Edits to a minibinder against a Methylobacterium DUF4376 protein

A lone arginine stands among leucines, threonines and a few acidic side chains at a mostly helical site on the target, a DUF4376 domain-containing protein from an unclassified Methylobacterium. The binder was a 92-residue minibinder. All structures and outcomes here were computed, and none was tested at the bench.

Target: MAYAYEAHLAAEAGGTTWDGWAVAVNERALTRTLSEVTATLLDARKDSDPWTFADGVDRPLTNDRLKVLSLQIRRHIGVCLAVYNQVAAGIGAGAITTAEVDGAFADVDAIVLKAAS

Starting binder: SDDEIEEIRRFKRVLLEEFKVRADDYPEEARGLSRKERIALFNEEYTEKFFGYVRSARDRGRIDDFEYRRFLADFVFEMFKVIEKLVERSNQ

Edited positions always belong to the binder.

1. K36Y+R55D+F80L. K36 touched target L42 and paired with D43, R55 paired with target E27, and F80 covered target T33, L34 and V37. Predicted affinity fell sharply from the start. The binder could not be placed reliably. Giving up two salt bridges while shrinking a hydrophobic contact may have been too much at once.

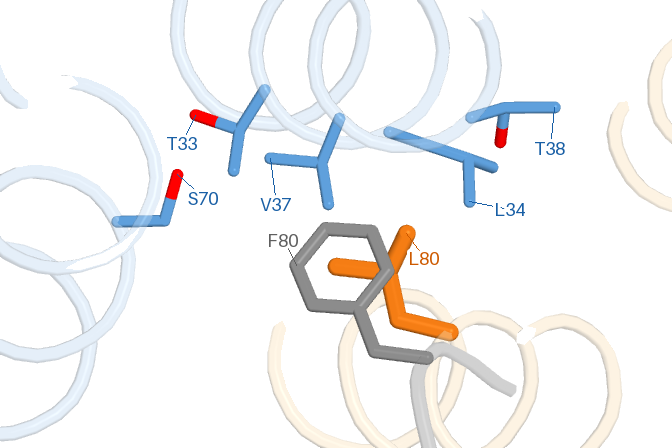
F80L near target T33, L34 and V37, with the old side chain gray, the new one orange and target residues blue. In every panel, a dashed line is a polar contact in that particular model; a bond that most other predictions lack is treated as absent in the text.

2. R55A+V76H+F80K. R55 paired with target E27, while V76 and F80 shared target L34. Against the starting design, the modelled hold was far looser. No trustworthy arrangement emerged, possibly because histidine and lysine brought polar groups to a greasy patch.

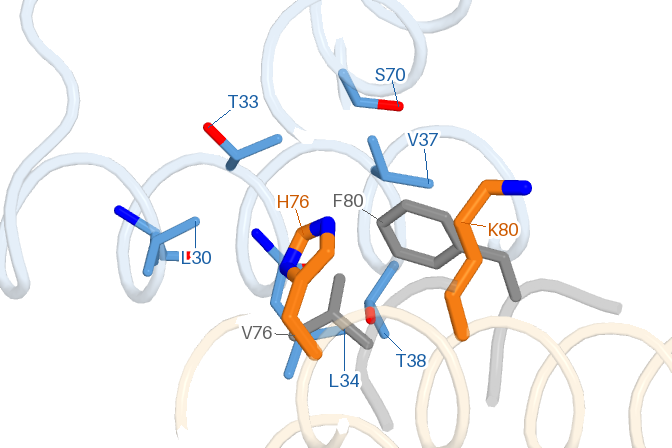
F80K and V76H near target L30, L34 and V37.

3. F66S. The ring lay across target Y5, H8, L9 and E12. The edit made for a worse predicted binder, and its placement became uncertain. The starting interface probably relied on that broad contact, which serine was too small to reproduce.

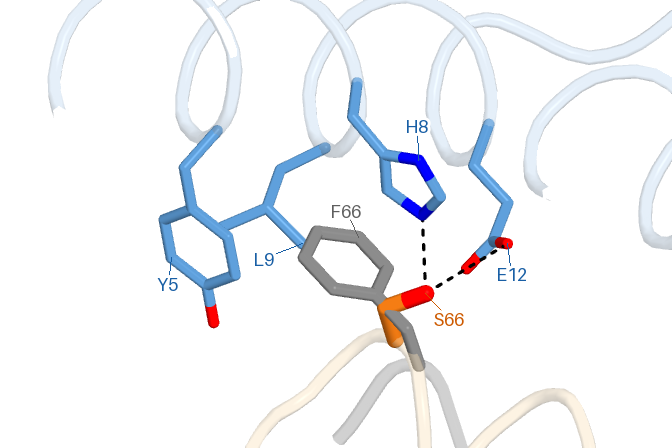
F66S near target Y5, H8, L9 and E12.

4. Y68F+F80R+I83F. Y68 hydrogen-bonded to target E27, F80 covered the patch around target L34, and I83 met target T38 and L41. The computed verdict was strongly detrimental, with no dependable binding geometry. The missing hydroxyl, a charge among nonpolar residues or the added bulk could each have contributed. The starting design remained the best.

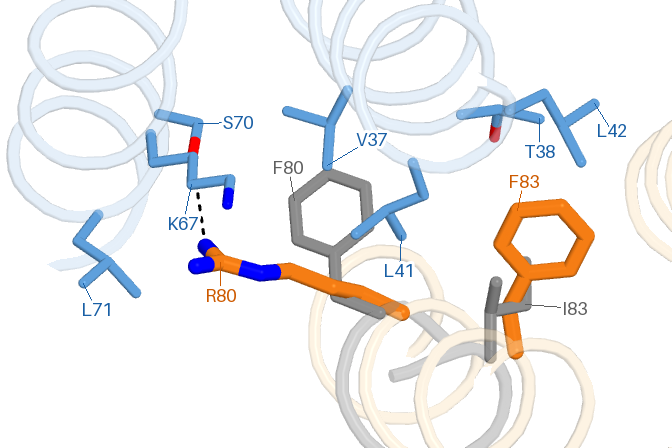
F80R and I83F near target V37, T38 and L41.

5. F66S+A73N+F80I. F66 spanned target Y5, H8, L9 and E12, A73 touched target L30 and R74, and F80 covered target T33, L34 and V37. With these in place, the binder was predicted to bind far better, and all three were kept. S66 hydrogen-bonded to target E12, N73 reached target I77 and bonded to the R74 backbone, and I80 retained target L34 and V37. Binder F51 and D64 gained contacts, while the salt bridge from binder D74 to target R74 disappeared. Since F66S alone had hurt, the other edits or the combination presumably let the binder settle differently.

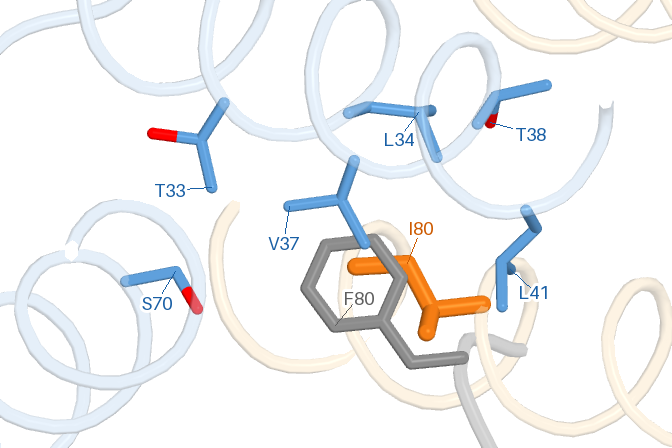
F80I near target T33, L34 and V37.

6. S66W+V76L+F77E. S66 bonded to target E12, V76 rested against target L30 and L34, and F77 against target S70 and R74. Predicted affinity dropped far below the best design so far. W66 touched target H8 and L81, L76 added target R74, and E77 only grazed that arginine. Trading an aromatic contact for an unpaired charge may have been costly, as may the bulkier neighbours.

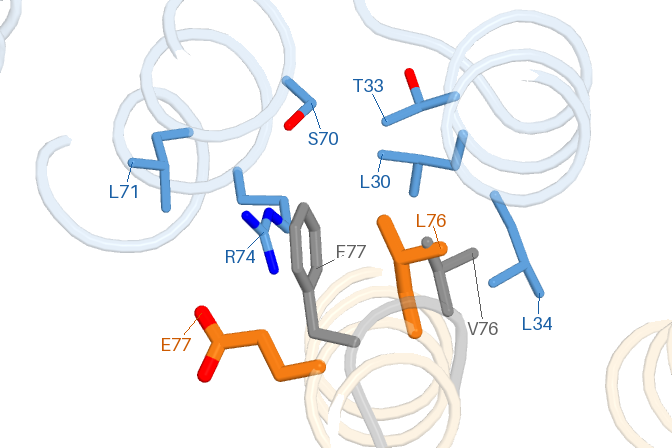
V76L and F77E near target L30, L34 and R74.

7. R69L. The arginine formed a salt bridge with target E12. Compared with the best design so far, the modelled grip was firmer, and the edit was carried forward. Leucine still touched target E12 and also reached N26, L30 and I77. Filling this partly hydrophobic hollow was apparently worth more than the charge pair.

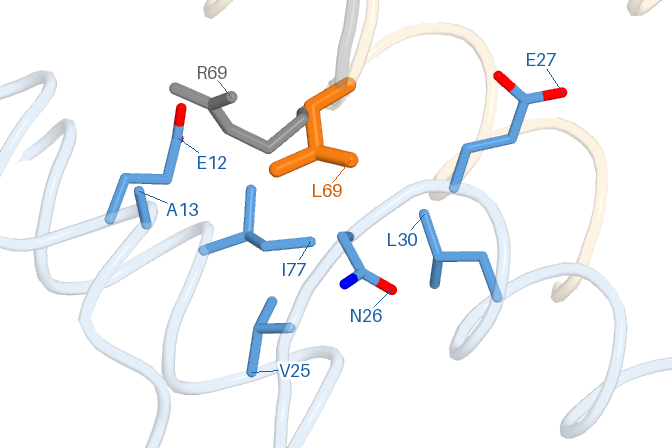
R69L near target E12, N26, L30 and I77.

8. I83Q. The isoleucine sat against target T38 and L41. The edit left predicted binding essentially unchanged and was not kept. Glutamine hydrogen-bonded to target T38 but let go of L41, and binder N43 lost its own bond to T38. The gains and losses may have cancelled.

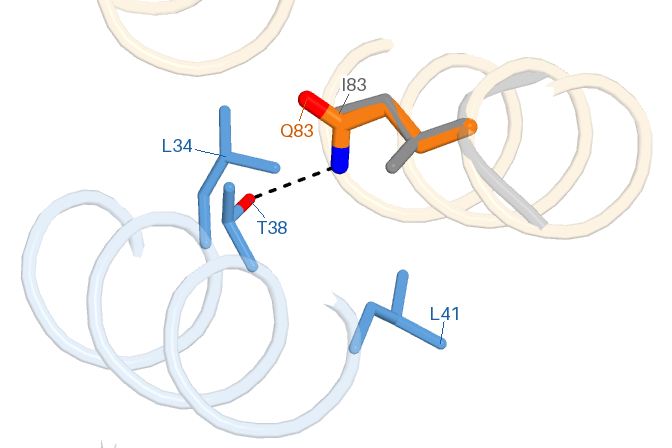
I83Q near target T38 and L41.

9. K20R+N43V+N73S. K20 had no lasting target contact, N43 touched target L34 and bonded to T38, and N73 met target L30, R74 and I77. The computed effect was beneficial, making this the best design so far. R20 stayed out of the interface, V43 kept only target L34, and S73 only target L30. Valine may suit a neighbouring leucine, but the thinner contacts did not explain the gain.

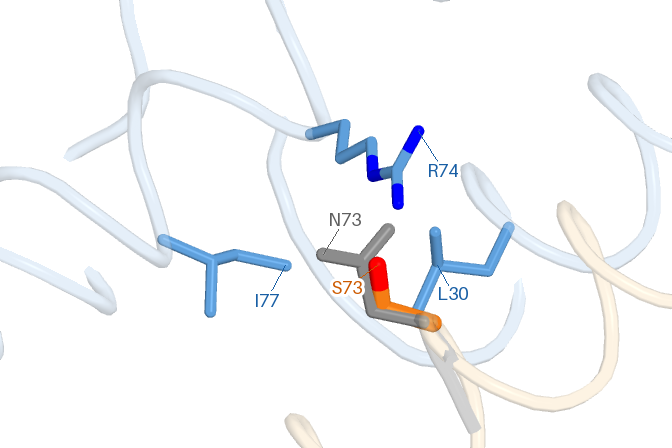
N73S near target L30, R74 and I77.

10. L69G+I83P+E84I. L69 filled the hollow by target L30 and I77, I83 touched target T38 and L41, and E84 also met L41. With these edits, binding was expected to be much weaker. The binder found no convincing position. Glycine removed the side chain from the hollow, and both glycine and proline could have destabilized the binder's third helix.

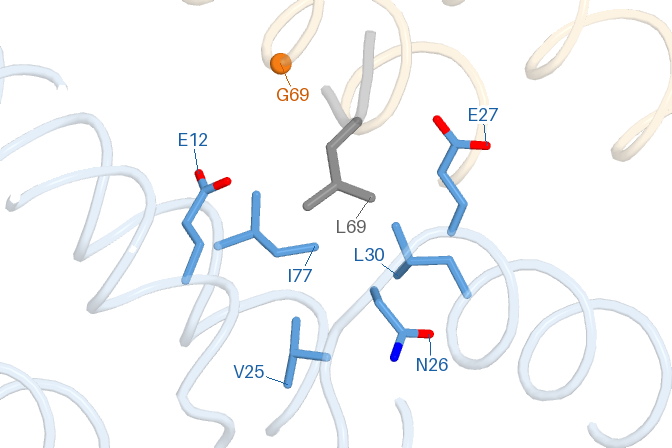
L69G near target E12, N26, L30 and I77.

11. K36R+L69I+I83M. K36 touched target L42 and bonded to its backbone, L69 occupied its hollow, and I83 met target T38 and L41. Predicted affinity went down. All three replacements kept those partners, and R36 added a salt bridge to target D43, though binder S66 lost its bond to target E12. The contacts offered no clear cause. Isoleucine's branching may fit less well than leucine's.

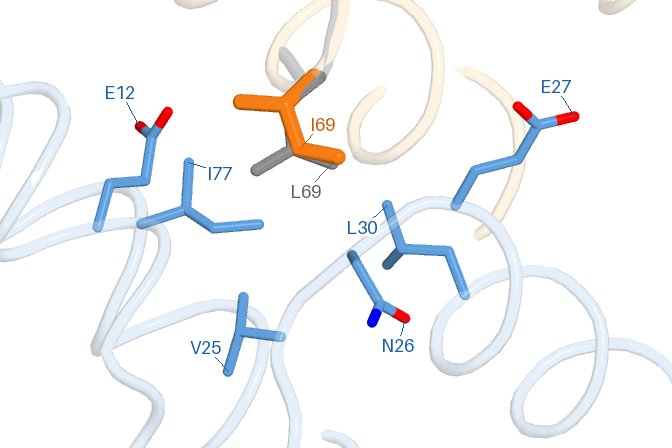
L69I near target E12, N26, L30 and I77.

12. R31A+R70P+S73N. R31 lay in a loop with no regular target partner, R70 touched target L81, and S73 touched target L30. Next to the best design so far, the modelled hold was neither firmer nor looser, so nothing was kept. A31 made no lasting contact, P70 added target I77, and N73 regained target I77 and the R74 backbone bond. Binder D64 and S66 lost their hydrogen bonds, perhaps offsetting this.

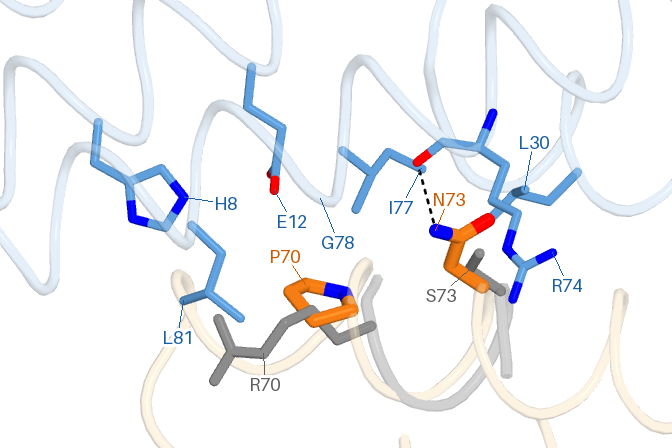
S73N and R70P near target L30, R74, I77 and L81.

13. R70P. The arginine leaned on target L81. Alone, this edit made for a comparable predicted binder and was set aside. Proline again reached target I77, and binder D65 engaged target Y5 and L9 as D64 and S66 lost their bonds. Proline was probably tolerated because it sat near the start of the helix. The match with design 12 also suggested that serine versus asparagine at 73 mattered little.

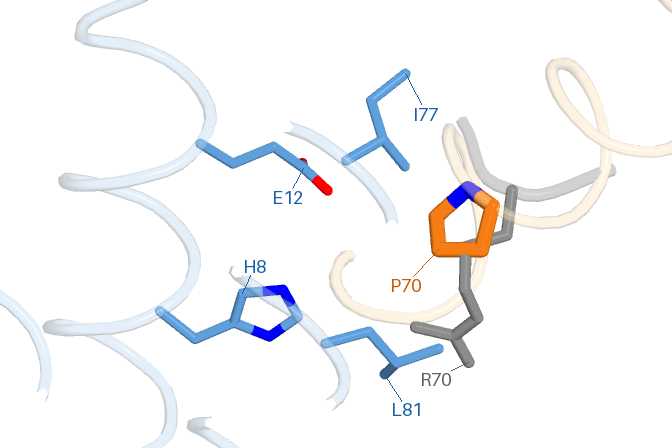
R70P near target I77 and L81.

14. D64E+L72V+V76A. D64 hydrogen-bonded to target Y5, L72 lay against target E27, and V76 against target L30 and L34. The computed result was detrimental. E64 kept its bond and V72 added target L30, but A76 lost L30, and binder S66 lost its bonds to target H8 and E12. Two smaller side chains may have covered the target's leucines less snugly.

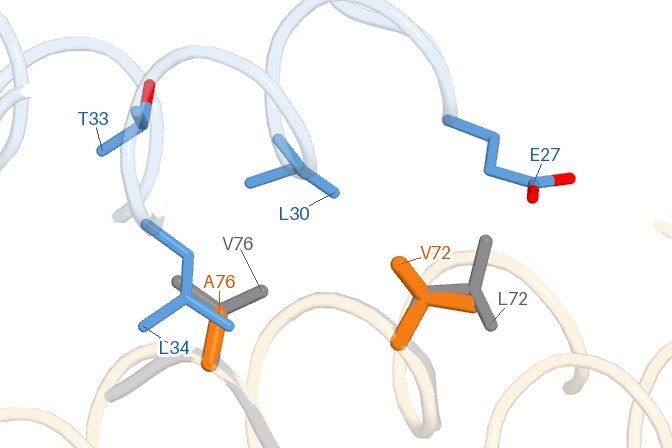
V76A and L72V near target E27, L30 and L34.

15. D64Y+L69R+F77Y. D64 bonded to target Y5, L69 touched target E12, N26, L30 and I77, and F77 met target S70 and R74. With these substitutions, the binder was predicted to bind worse. Y64 hardly reached target Y5, and Y77 touched target L71 and R74. R69 recovered its salt bridge to target E12 but abandoned the rest of the hollow. Undoing design 7 was a likely contributor.

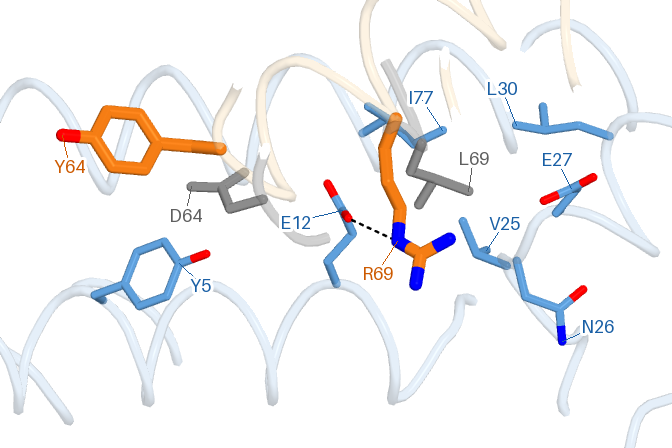
L69R and D64Y near target Y5, E12, L30 and I77.

16. R55D. The arginine formed a salt bridge with target E27. Predicted affinity stayed about level, and the edit was not adopted. Aspartate made no persistent contact, so the bridge seemed dispensable here. That cast suspicion on the other edits in design 1, although the background had since changed.

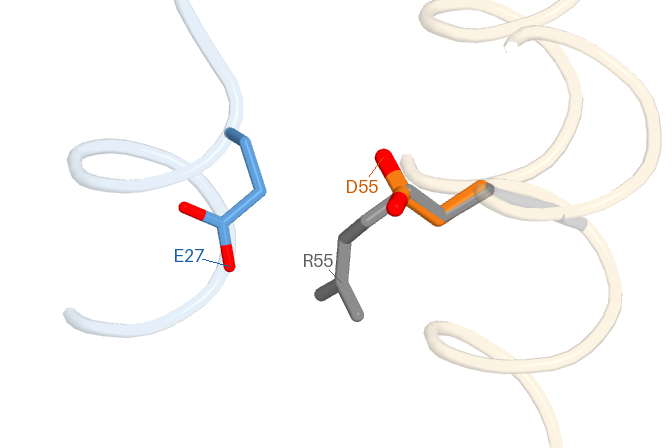
R55D near target E27.

Design 9 was the overall best, carrying K20R+N43V+F66S+R69L+A73S+F80I relative to the start. It was predicted to bind far better, with a confidently modelled interface.

Final binder: SDDEIEEIRRFKRVLLEEFRVRADDYPEEARGLSRKERIALFVEEYTEKFFGYVRSARDRGRIDDSEYLRFLSDFVFEMIKVIEKLVERSNQ

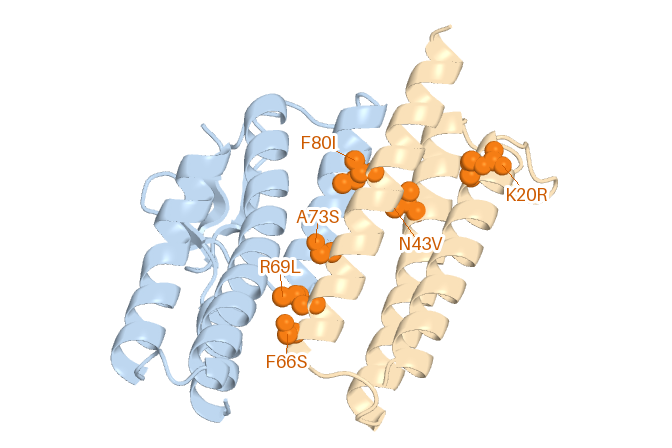
The final complex, with the target pale blue, the binder pale orange and side chains differing from the start as orange spheres.

The predictions favored nonpolar coverage of the target's L30, L34, V37, L41 and I77. The clearest preference was leucine at binder 69, between target E12, L30 and I77. Valine at 43 and 76, isoleucine at 80 and phenylalanine at 77, beside target R74, completed the favored surface, though none was tested alone. Around it, binder D64 bonded to target Y5, S66 to H8 and E12, Y68 to E27, and K36 to the L42 backbone. Serine at 66 was favored only alongside other edits.

Binder positions 55, 70 and 83 each accepted a quite different residue, and 73 appeared to take serine or asparagine. The predictions argued against charges at 77 or 80, smaller side chains at 72 and 76, and helix breakers at 69 and 83, all on evidence from combined edits. They gave no reason to chase salt bridges at the expense of close hydrophobic contact.